The target is an HTH arsR-type domain-containing protein.

Target sequence: MVPDIDDDELEDMMMRGPTAGKAKMGDHDMMFKALGNPVRRRIIVSIGAFGKVLPEVVKETGADRSQVDYHLDFLRKGEYATVEGDMVRLTDKGLGLLANI

Starting binder sequence: QRFKNEADRQRFANLAAVFVFLARRADAIKDPRLRDRARRLSVRRLRRLRERNAPFLEGTEAGRVFRAAVDVLARTGDGRAGALILERFLQ

Predicted complex (target, then binder):
Amino acid sequence: MVPDIDDDELEDMMMRGPTAGKAKMGDHDMMFKALGNPVRRRIIVSIGAFGKVLPEVVKETGADRSQVDYHLDFLRKGEYATVEGDMVRLTDKGLGLLANI
Amino acid sequence: QRFKNEADRQRFANLAAVFVFLARRADAIKDPRLRDRARRLSVRRLRRLRERNAPFLEGTEAGRVFRAAVDVLARTGDGRAGALILERFLQ
């Protein structure tokens, strides 16, 4: 039986994601890196919870297409996002980034 | 249009993403008592988030829509129904 967790601890565990209580330097470093770039943050916000076609992401963020492509490649490699045709979506891992912006 | 400008739309989209994230994390908990507790905490956090965004949301259709989605989650535990409300508004 897990000891009682107070509401603040439970909320904190939910916001940290699946590695709460087992946080590894690698996961923390990747999240820190993923959120450290202001253009990448705008791209994550633009994709949103429901996905968005790539031309709309470019338009909404105001970034160059090449910058968007670069940051999407970063997000895909980290398993934060998927791209299928033109459609860009955040994974559950990627939604965790958005929720912590 | 439903939003005055694209910045406002993106601001609302971020609120919607927090909703979806919290609802999905609560739903992933297998223990029913802990899951119910996590859902209540999610609702509490979403209501505080709405309050922090009151200058943006108060008196607007977006504010009513966000409140409705959170109320659905609070009353039924159905995060998918709440997410659909938010998604339809963003389209």

All structures and binding outcomes described here come from computation, not from experimental measurement.

The first mutant combines Glu6Arg, Arg33Glu and Ala83Phe on the binder. Glu6, in helix 1, sits near the like-charged target Glu60; Arg33, in helix 2, has no stable contact; Ala83, in helix 4, grazes target Phe50. Predicted affinity increases relative to the starting binder, and this becomes the working design. None of the new side chains holds a contact, but binder Arg9 and Ala13 now meet target Phe50, and binder Asn14 hydrogen-bonds to the backbone of target Val45. Relief of charge repulsion may help, though no mutation can be credited alone.

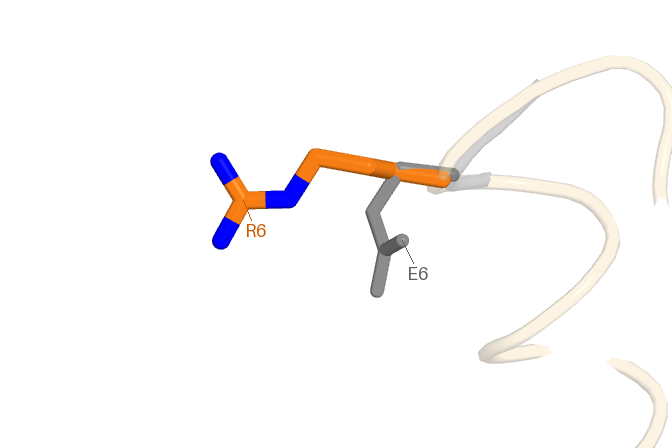
Glu6Arg, with the old binder laid onto the new pose, the old side chain gray and the new orange; target residues, blue in close-ups, are too distant to appear. Here and below, any dashes link polar atoms that lie close in one sampled model; the text counts only contacts that most of the models share.

Arg40Glu, Leu41Ile and Ser42Leu all fall in binder helix 2. Arg40 has no lasting partner, Leu41 rests against target Asp7 and Leu10, and Ser42 brushes target Met14. This mutant should bind less avidly than the working design, and is set aside. Binder Ile41 adds target Glu11, while binder Arg37 loses target Leu10. Glu40 makes no stable contact, but could be unfavorable because it adds negative charge to a helix facing an acidic stretch of the target.

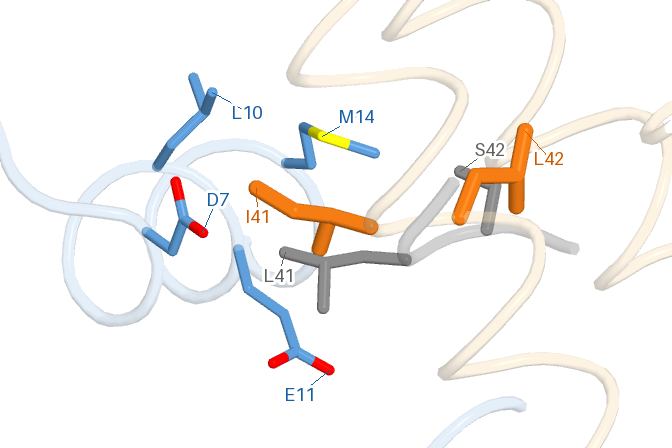
Leu41Ile and Ser42Leu with target Asp7, Leu10, Glu11 and Met14.

Leu15Arg and Leu22Met alter binder helix 1, where Leu15 has no regular contact and Leu22 lies against target Met15. The variant shows greatly reduced predicted binding and is dropped. Met22 spreads across target Glu11, Met14 and Met15, while binder Arg9, Val18 and Leu34 lose target Phe50, Leu98 and Ile5, respectively. The wider reach may come at the expense of fit elsewhere, but either mutation could be responsible.

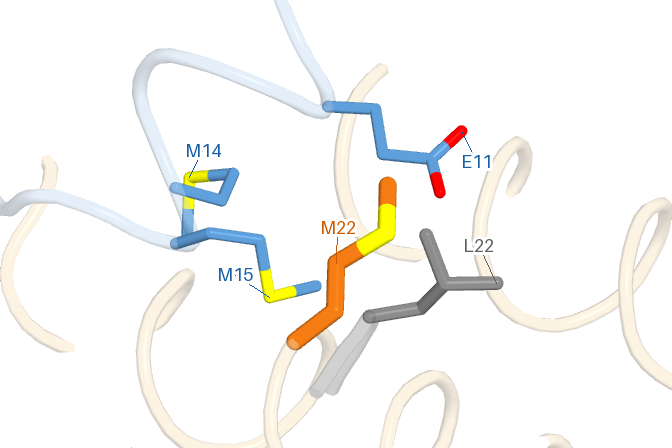
Leu22Met with target Glu11, Met14 and Met15, the old binder laid onto the new pose.

Leu22Met is next paired with Phe89Leu, again replacing the leucine against target Met15, along with a helix 4 residue that does not engage the target. With these on the binder, predicted affinity falls far below that of the working design. Met22 keeps target Met15 and Leu89 finds no partner, so the contacts do not explain the loss. Suspicion falls on the recurring methionine, which is more flexible than leucine, though it is not tested alone.

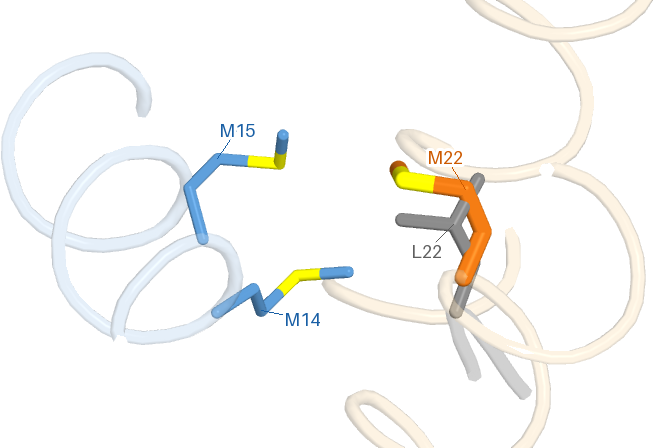
Leu22Met with target Met14 and Met15.

Leu41Ile alone changes the helix 2 residue lying against target Asp7 and Leu10. The mutant should bind more avidly than the working design, and replaces it. Ile41 keeps those partners and adds target Glu11 and Met14, while binder Arg44 forms a salt bridge with target Glu11. Branching closer to the backbone probably fits this target helix better. The earlier loss alongside Ile41 therefore points to Arg40Glu, Ser42Leu or both.

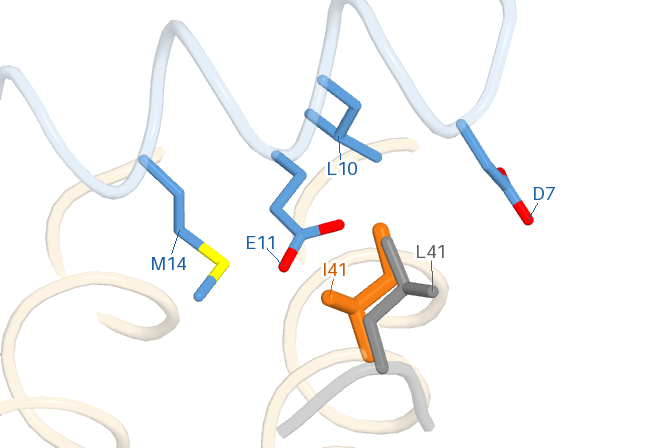
Leu41Ile with target Asp7, Leu10, Glu11 and Met14.

Phe21Tyr, Ile29Trp and Arg37Asn come together. Binder Phe21, in helix 1, nestles among target Met15, Leu95, Gly96 and Ala99, and loop residue Ile29 touches target Met13. Binder Arg37, in helix 2, bonds to the target's Ile5 backbone, pairs with its Asp7 and leans on its Leu10. The variant shows sharply reduced predicted binding. Tyr21 loses target Met15, and Asn37 only skims target Met14. Trp29 gains target Met14, Gly17 and Pro18, but binder Arg25 loses its hold on the first two. Removing one arginine and displacing another plausibly outweighs the tryptophan's gains.

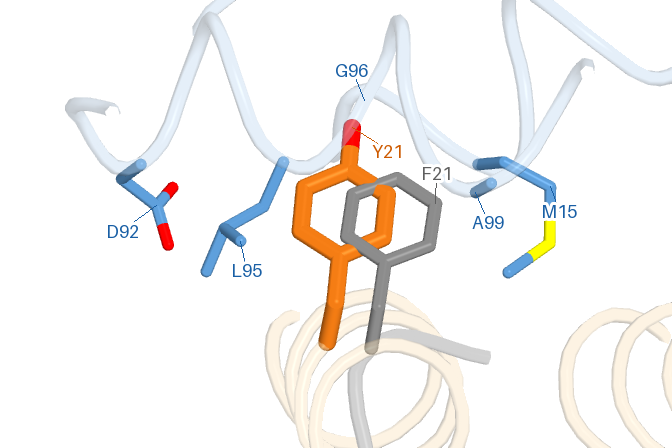
Phe21Tyr with target Met15, Asp92, Leu95, Gly96 and Ala99.

The next mutant carries Asn14Leu, Arg25His and Arg52Phe. In binder helix 1, Asn14 hydrogen-bonds to the target backbone at Val45 and Ala49 and touches target Gly48 and Leu98. Arg25 bonds to the target backbone at Met14 and Met15, lies along target Gly17 and forms a salt bridge with target Asp92. Arg52, in helix 2, just reaches target Ile101. Predicted affinity drops steeply relative to the working design. No reliable bound structure emerges, so new contacts cannot be read. Lost polar anchoring is a likely cause, since leucine's side chain cannot hydrogen-bond and histidine is shorter than arginine and mostly neutral.

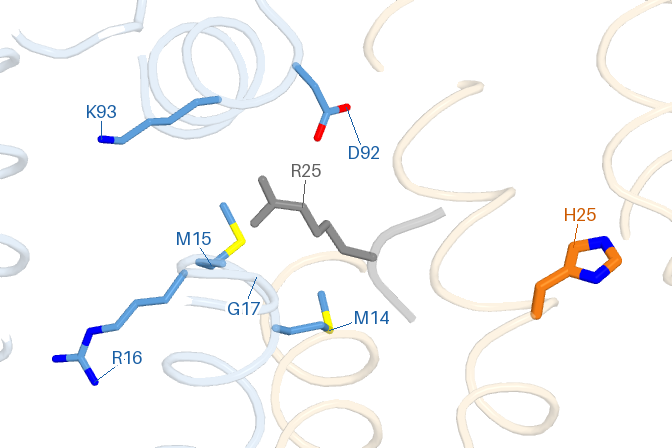
Arg25His laid onto the earlier design's pose, with target Met14, Met15, Gly17 and Asp92.

Gln10Arg and Leu34Ala affect different binder helices. Gln10, in helix 1, hydrogen-bonds to target Lys52, while Leu34, in helix 2, covers target Pro3, Ile5 and Leu10. This mutant should bind far less avidly than the working design. Its placement on the target is uncertain. Arginine could repel target Lys52, and alanine could leave a hydrophobic patch uncovered, but these effects cannot be separated.

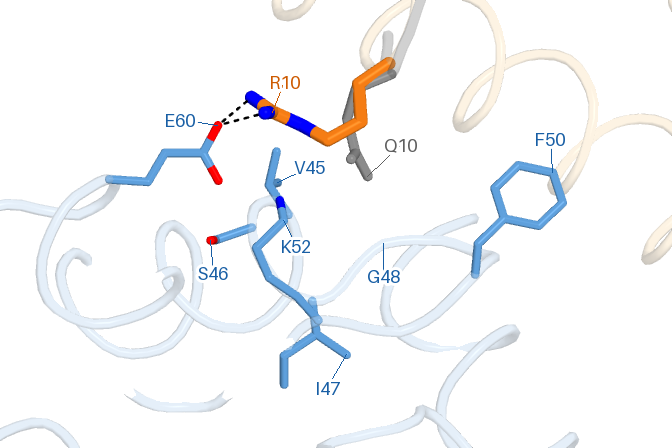
Gln10Arg with target residues including Ser46, Lys52 and Glu60.

Ala13Arg, Asn14Arg and Ile41Glu introduce charges into the binder. Ala13 sits against target Phe50, Asn14 bonds to the target's Val45 and Ala49 backbone, and Ile41 contacts target Asp7, Leu10, Glu11 and Met14. The variant shows much weaker predicted binding, and its complex cannot be modelled with confidence. The arginines may crowd the target loop around Ala49, and glutamate would face acidic neighbors.

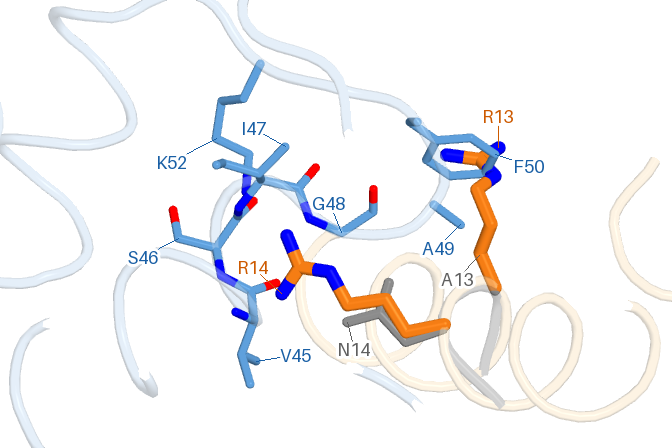
Asn14Arg and Ala13Arg laid onto the earlier design's pose, with target Val45 through Phe50 and Lys52.

Ala13Gly, Leu22Met and Arg25Ala run along binder helix 1, changing the residues against target Phe50 and Met15 and the arginine that links the target backbone with its Asp92. Predicted affinity decreases greatly relative to the working design. Gly13 only grazes target Ala49 and Phe50, Met22 retains target Met15, and Ala25 touches target Met14 without hydrogen bonds or a salt bridge. Those polar losses probably matter, although glycine can also destabilize a helix and Met22 is already suspect.

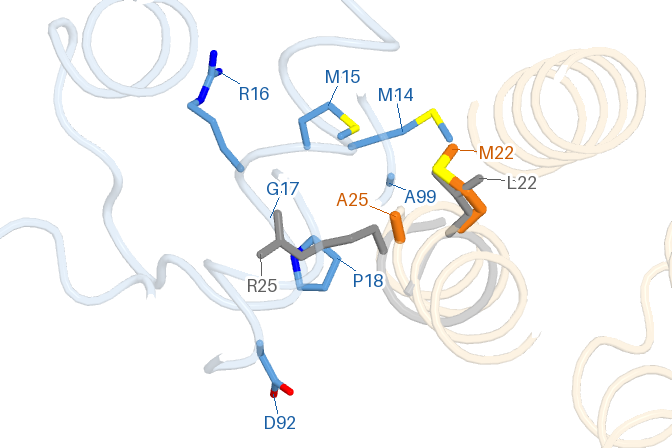
Arg25Ala and Leu22Met with target residues including Met14, Met15, Gly17 and Asp92.

Ala13Met and Arg25Leu revisit the binder alanine beside target Phe50 and the arginine bonded to target Met14, Met15 and Asp92. The mutant should bind much less avidly than the working design. Met13 still meets target Phe50, and Leu25 lies against target Met14 and Met15, but the arginine's polar bonds are gone and binder Phe21 loses target Met15. Hydrophobic contact seems a poor substitute at position 25, though the bulkier Met13 may contribute.

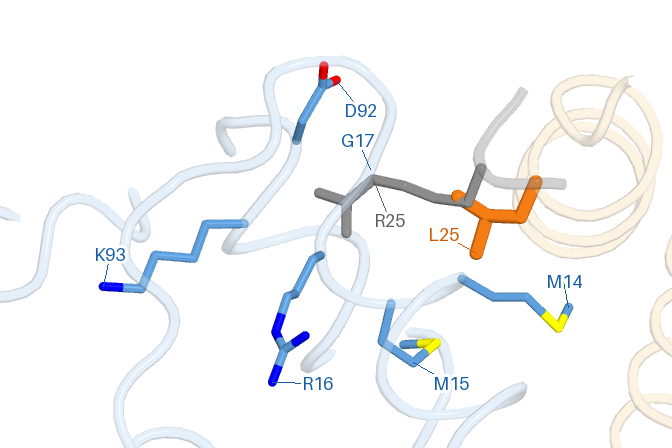
Arg25Leu with target Met14 through Gly17, Asp92 and Lys93.

Arg6Leu, Ala26Val and Arg52Lys follow. In the current model, binder Arg6 forms a salt bridge with target Glu56, while Ala26 and Arg52 lightly touch target Met14 and Ile101, respectively. The variant shows strongly reduced predicted binding. Leu6 has no partner, Val26 remains marginal, and Lys52 gains a hydrogen bond to the target's Ile101 backbone. Binder Arg25 loses its bond to target Met15, and binder Arg37 and Ala38 lose target Leu10. The missing salt bridge or a disturbance from valine next to Arg25 could be responsible.

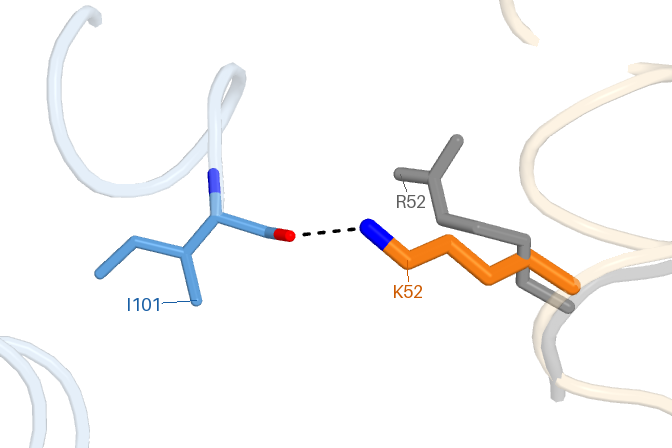
Arg52Lys with target Ile101.

Val20Ala, in binder helix 1, and Leu73Val, in helix 3, shorten side chains that have no consistent contact with the target. Predicted affinity rises relative to the working design, and both mutations are carried forward. Neither new residue engages the target; binder Ala38 and Ile41 even lose target Met14, and binder Arg45 loses its bond to the target's Ala99 backbone. The contacts do not account for the gain, which might reflect how the binder's own helices settle together.

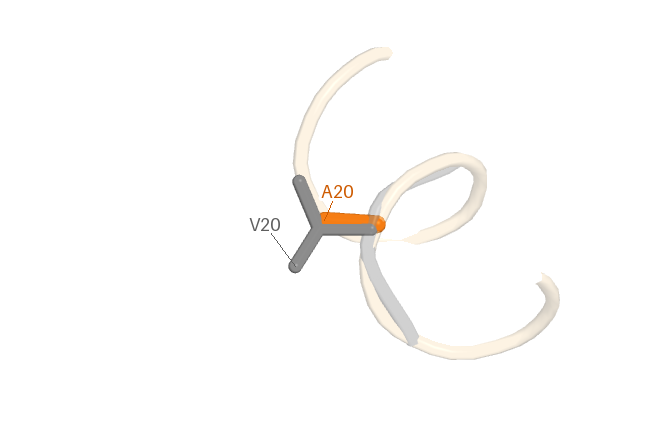
Val20Ala, with no target residue near enough to draw.

Arg25Asn and Ile41Lys replace the binder arginine bonded to target Met14, Met15 and Asp92 and the isoleucine against target Asp7, Leu10 and Glu11. This mutant should bind less avidly than the working design. Asn25 keeps the backbone bond to target Met14 but loses target Met15 and Asp92. Lys41 forms a salt bridge with target Glu11 while giving up target Asp7 and Leu10. These partial replacements may explain why the decline is smaller than in the other mutants lacking Arg25.

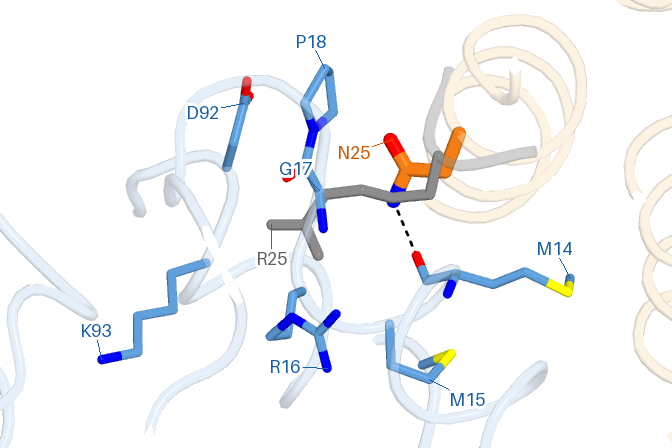
Arg25Asn with target Met14 through Pro18, Asp92 and Lys93.

Ile29Val and Glu33Met lie at the edge of the interface, where binder Ile29 now only brushes target Leu10, Met13 and Met14, and binder Glu33 skims target Met1. The variant shows essentially unchanged predicted binding, and the working design stays. Val29 settles against target Met13 and Met33 against target Val2, while binder Ala38 loses target Leu10. These peripheral changes appear to be minor or to cancel out.

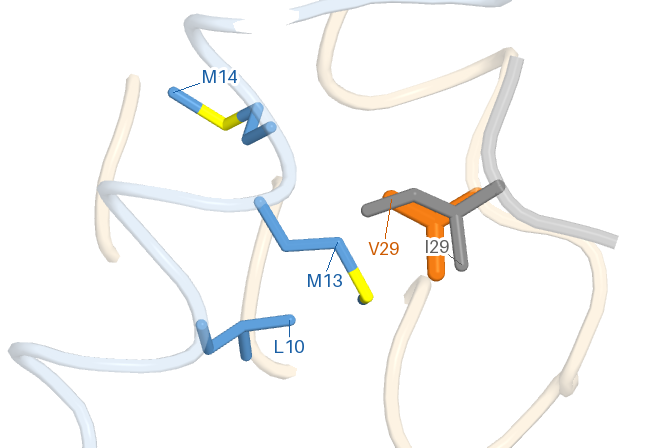
Ile29Val with target Leu10, Met13 and Met14.

Glu33Trp alone replaces the glutamate that skims target Met1. With this mutation on the binder, predicted affinity roughly matches that of the working design, which is retained. Trp33 finds no lasting partner, suggesting that this position contributes little directly.

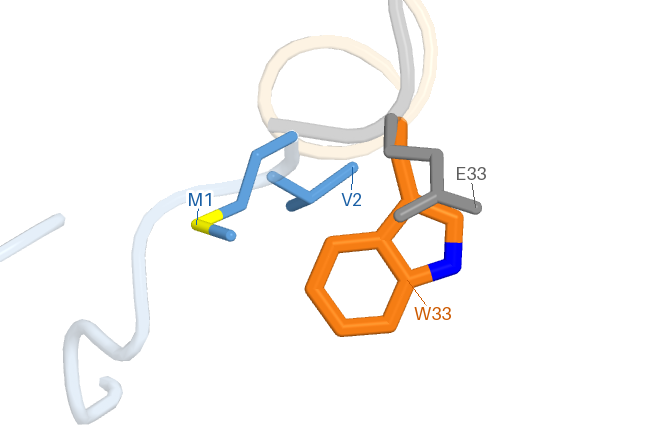
Glu33Trp with target Met1 and Val2.

Asn14Arg alone replaces the binder asparagine that bonds to the target's Val45 and Ala49 backbone and touches its Gly48 and Leu98. The mutant should bind far less avidly than the working design. No dependable bound arrangement is found, but here the loss belongs to a single mutation. A short amide probably fits this stretch of target backbone in a way that a long, charged side chain cannot.

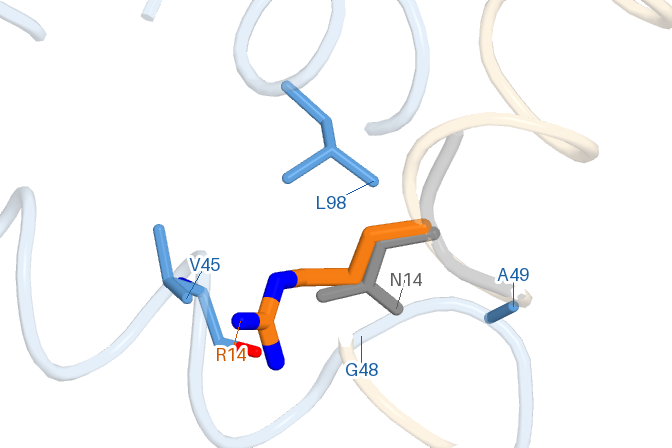
Asn14Arg laid onto the earlier design's pose, with target Val45, Gly48, Ala49 and Leu98.

The best design overall carries Glu6Arg, Val20Ala, Arg33Glu, Leu41Ile, Leu73Val and Ala83Phe. It is predicted to bind far better than the starting binder, and its interface is modelled with confidence.

Final binder sequence: QRFKNRADRQRFANLAAVFAFLARRADAIKDPELRDRARRISVRRLRRLRERNAPFLEGTEAGRVFRAAVDVVARTGDGRAGFLILERFLQ

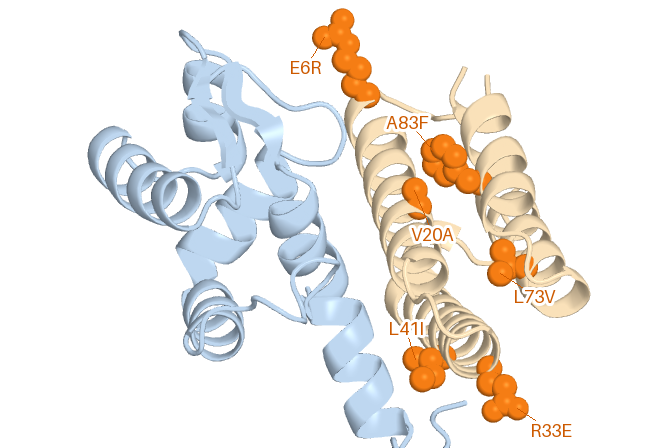
The final complex, with the target pale blue, the binder pale orange and side chains that differ from the start as orange spheres.

The predictions favor a binder that grips this target through helices 1 and 2, with polar anchors around a hydrophobic center. In helix 1, that means Asn14 for the target backbone at Val45 and Ala49, a small Ala13 against target Phe50, and a neutral Gln10 beside target Lys52. Binder Val18, Phe21 and Leu22 cover the patch formed by target Met15, Leu95, Leu98 and Ala99. Binder Arg25 has the length and charge to reach both the target backbone at Met14 and Met15 and target Asp92, which also pairs with binder Arg24. In helix 2, the preference is for hydrophobic Leu34 and branched Ile41 around target Leu10, with binder Arg37 and Arg45 answering target Asp7 and Glu11.

Single mutations support isoleucine over leucine at binder position 41, asparagine over arginine at 14, and tolerance at 33; the other preferences rest on combined mutations or modelled contacts. On that evidence, the predictions argue against trading backbone hydrogen bonds for hydrophobic bulk, placing methionine at position 22 or a charge at 41, and setting like charges opposite each other across the interface.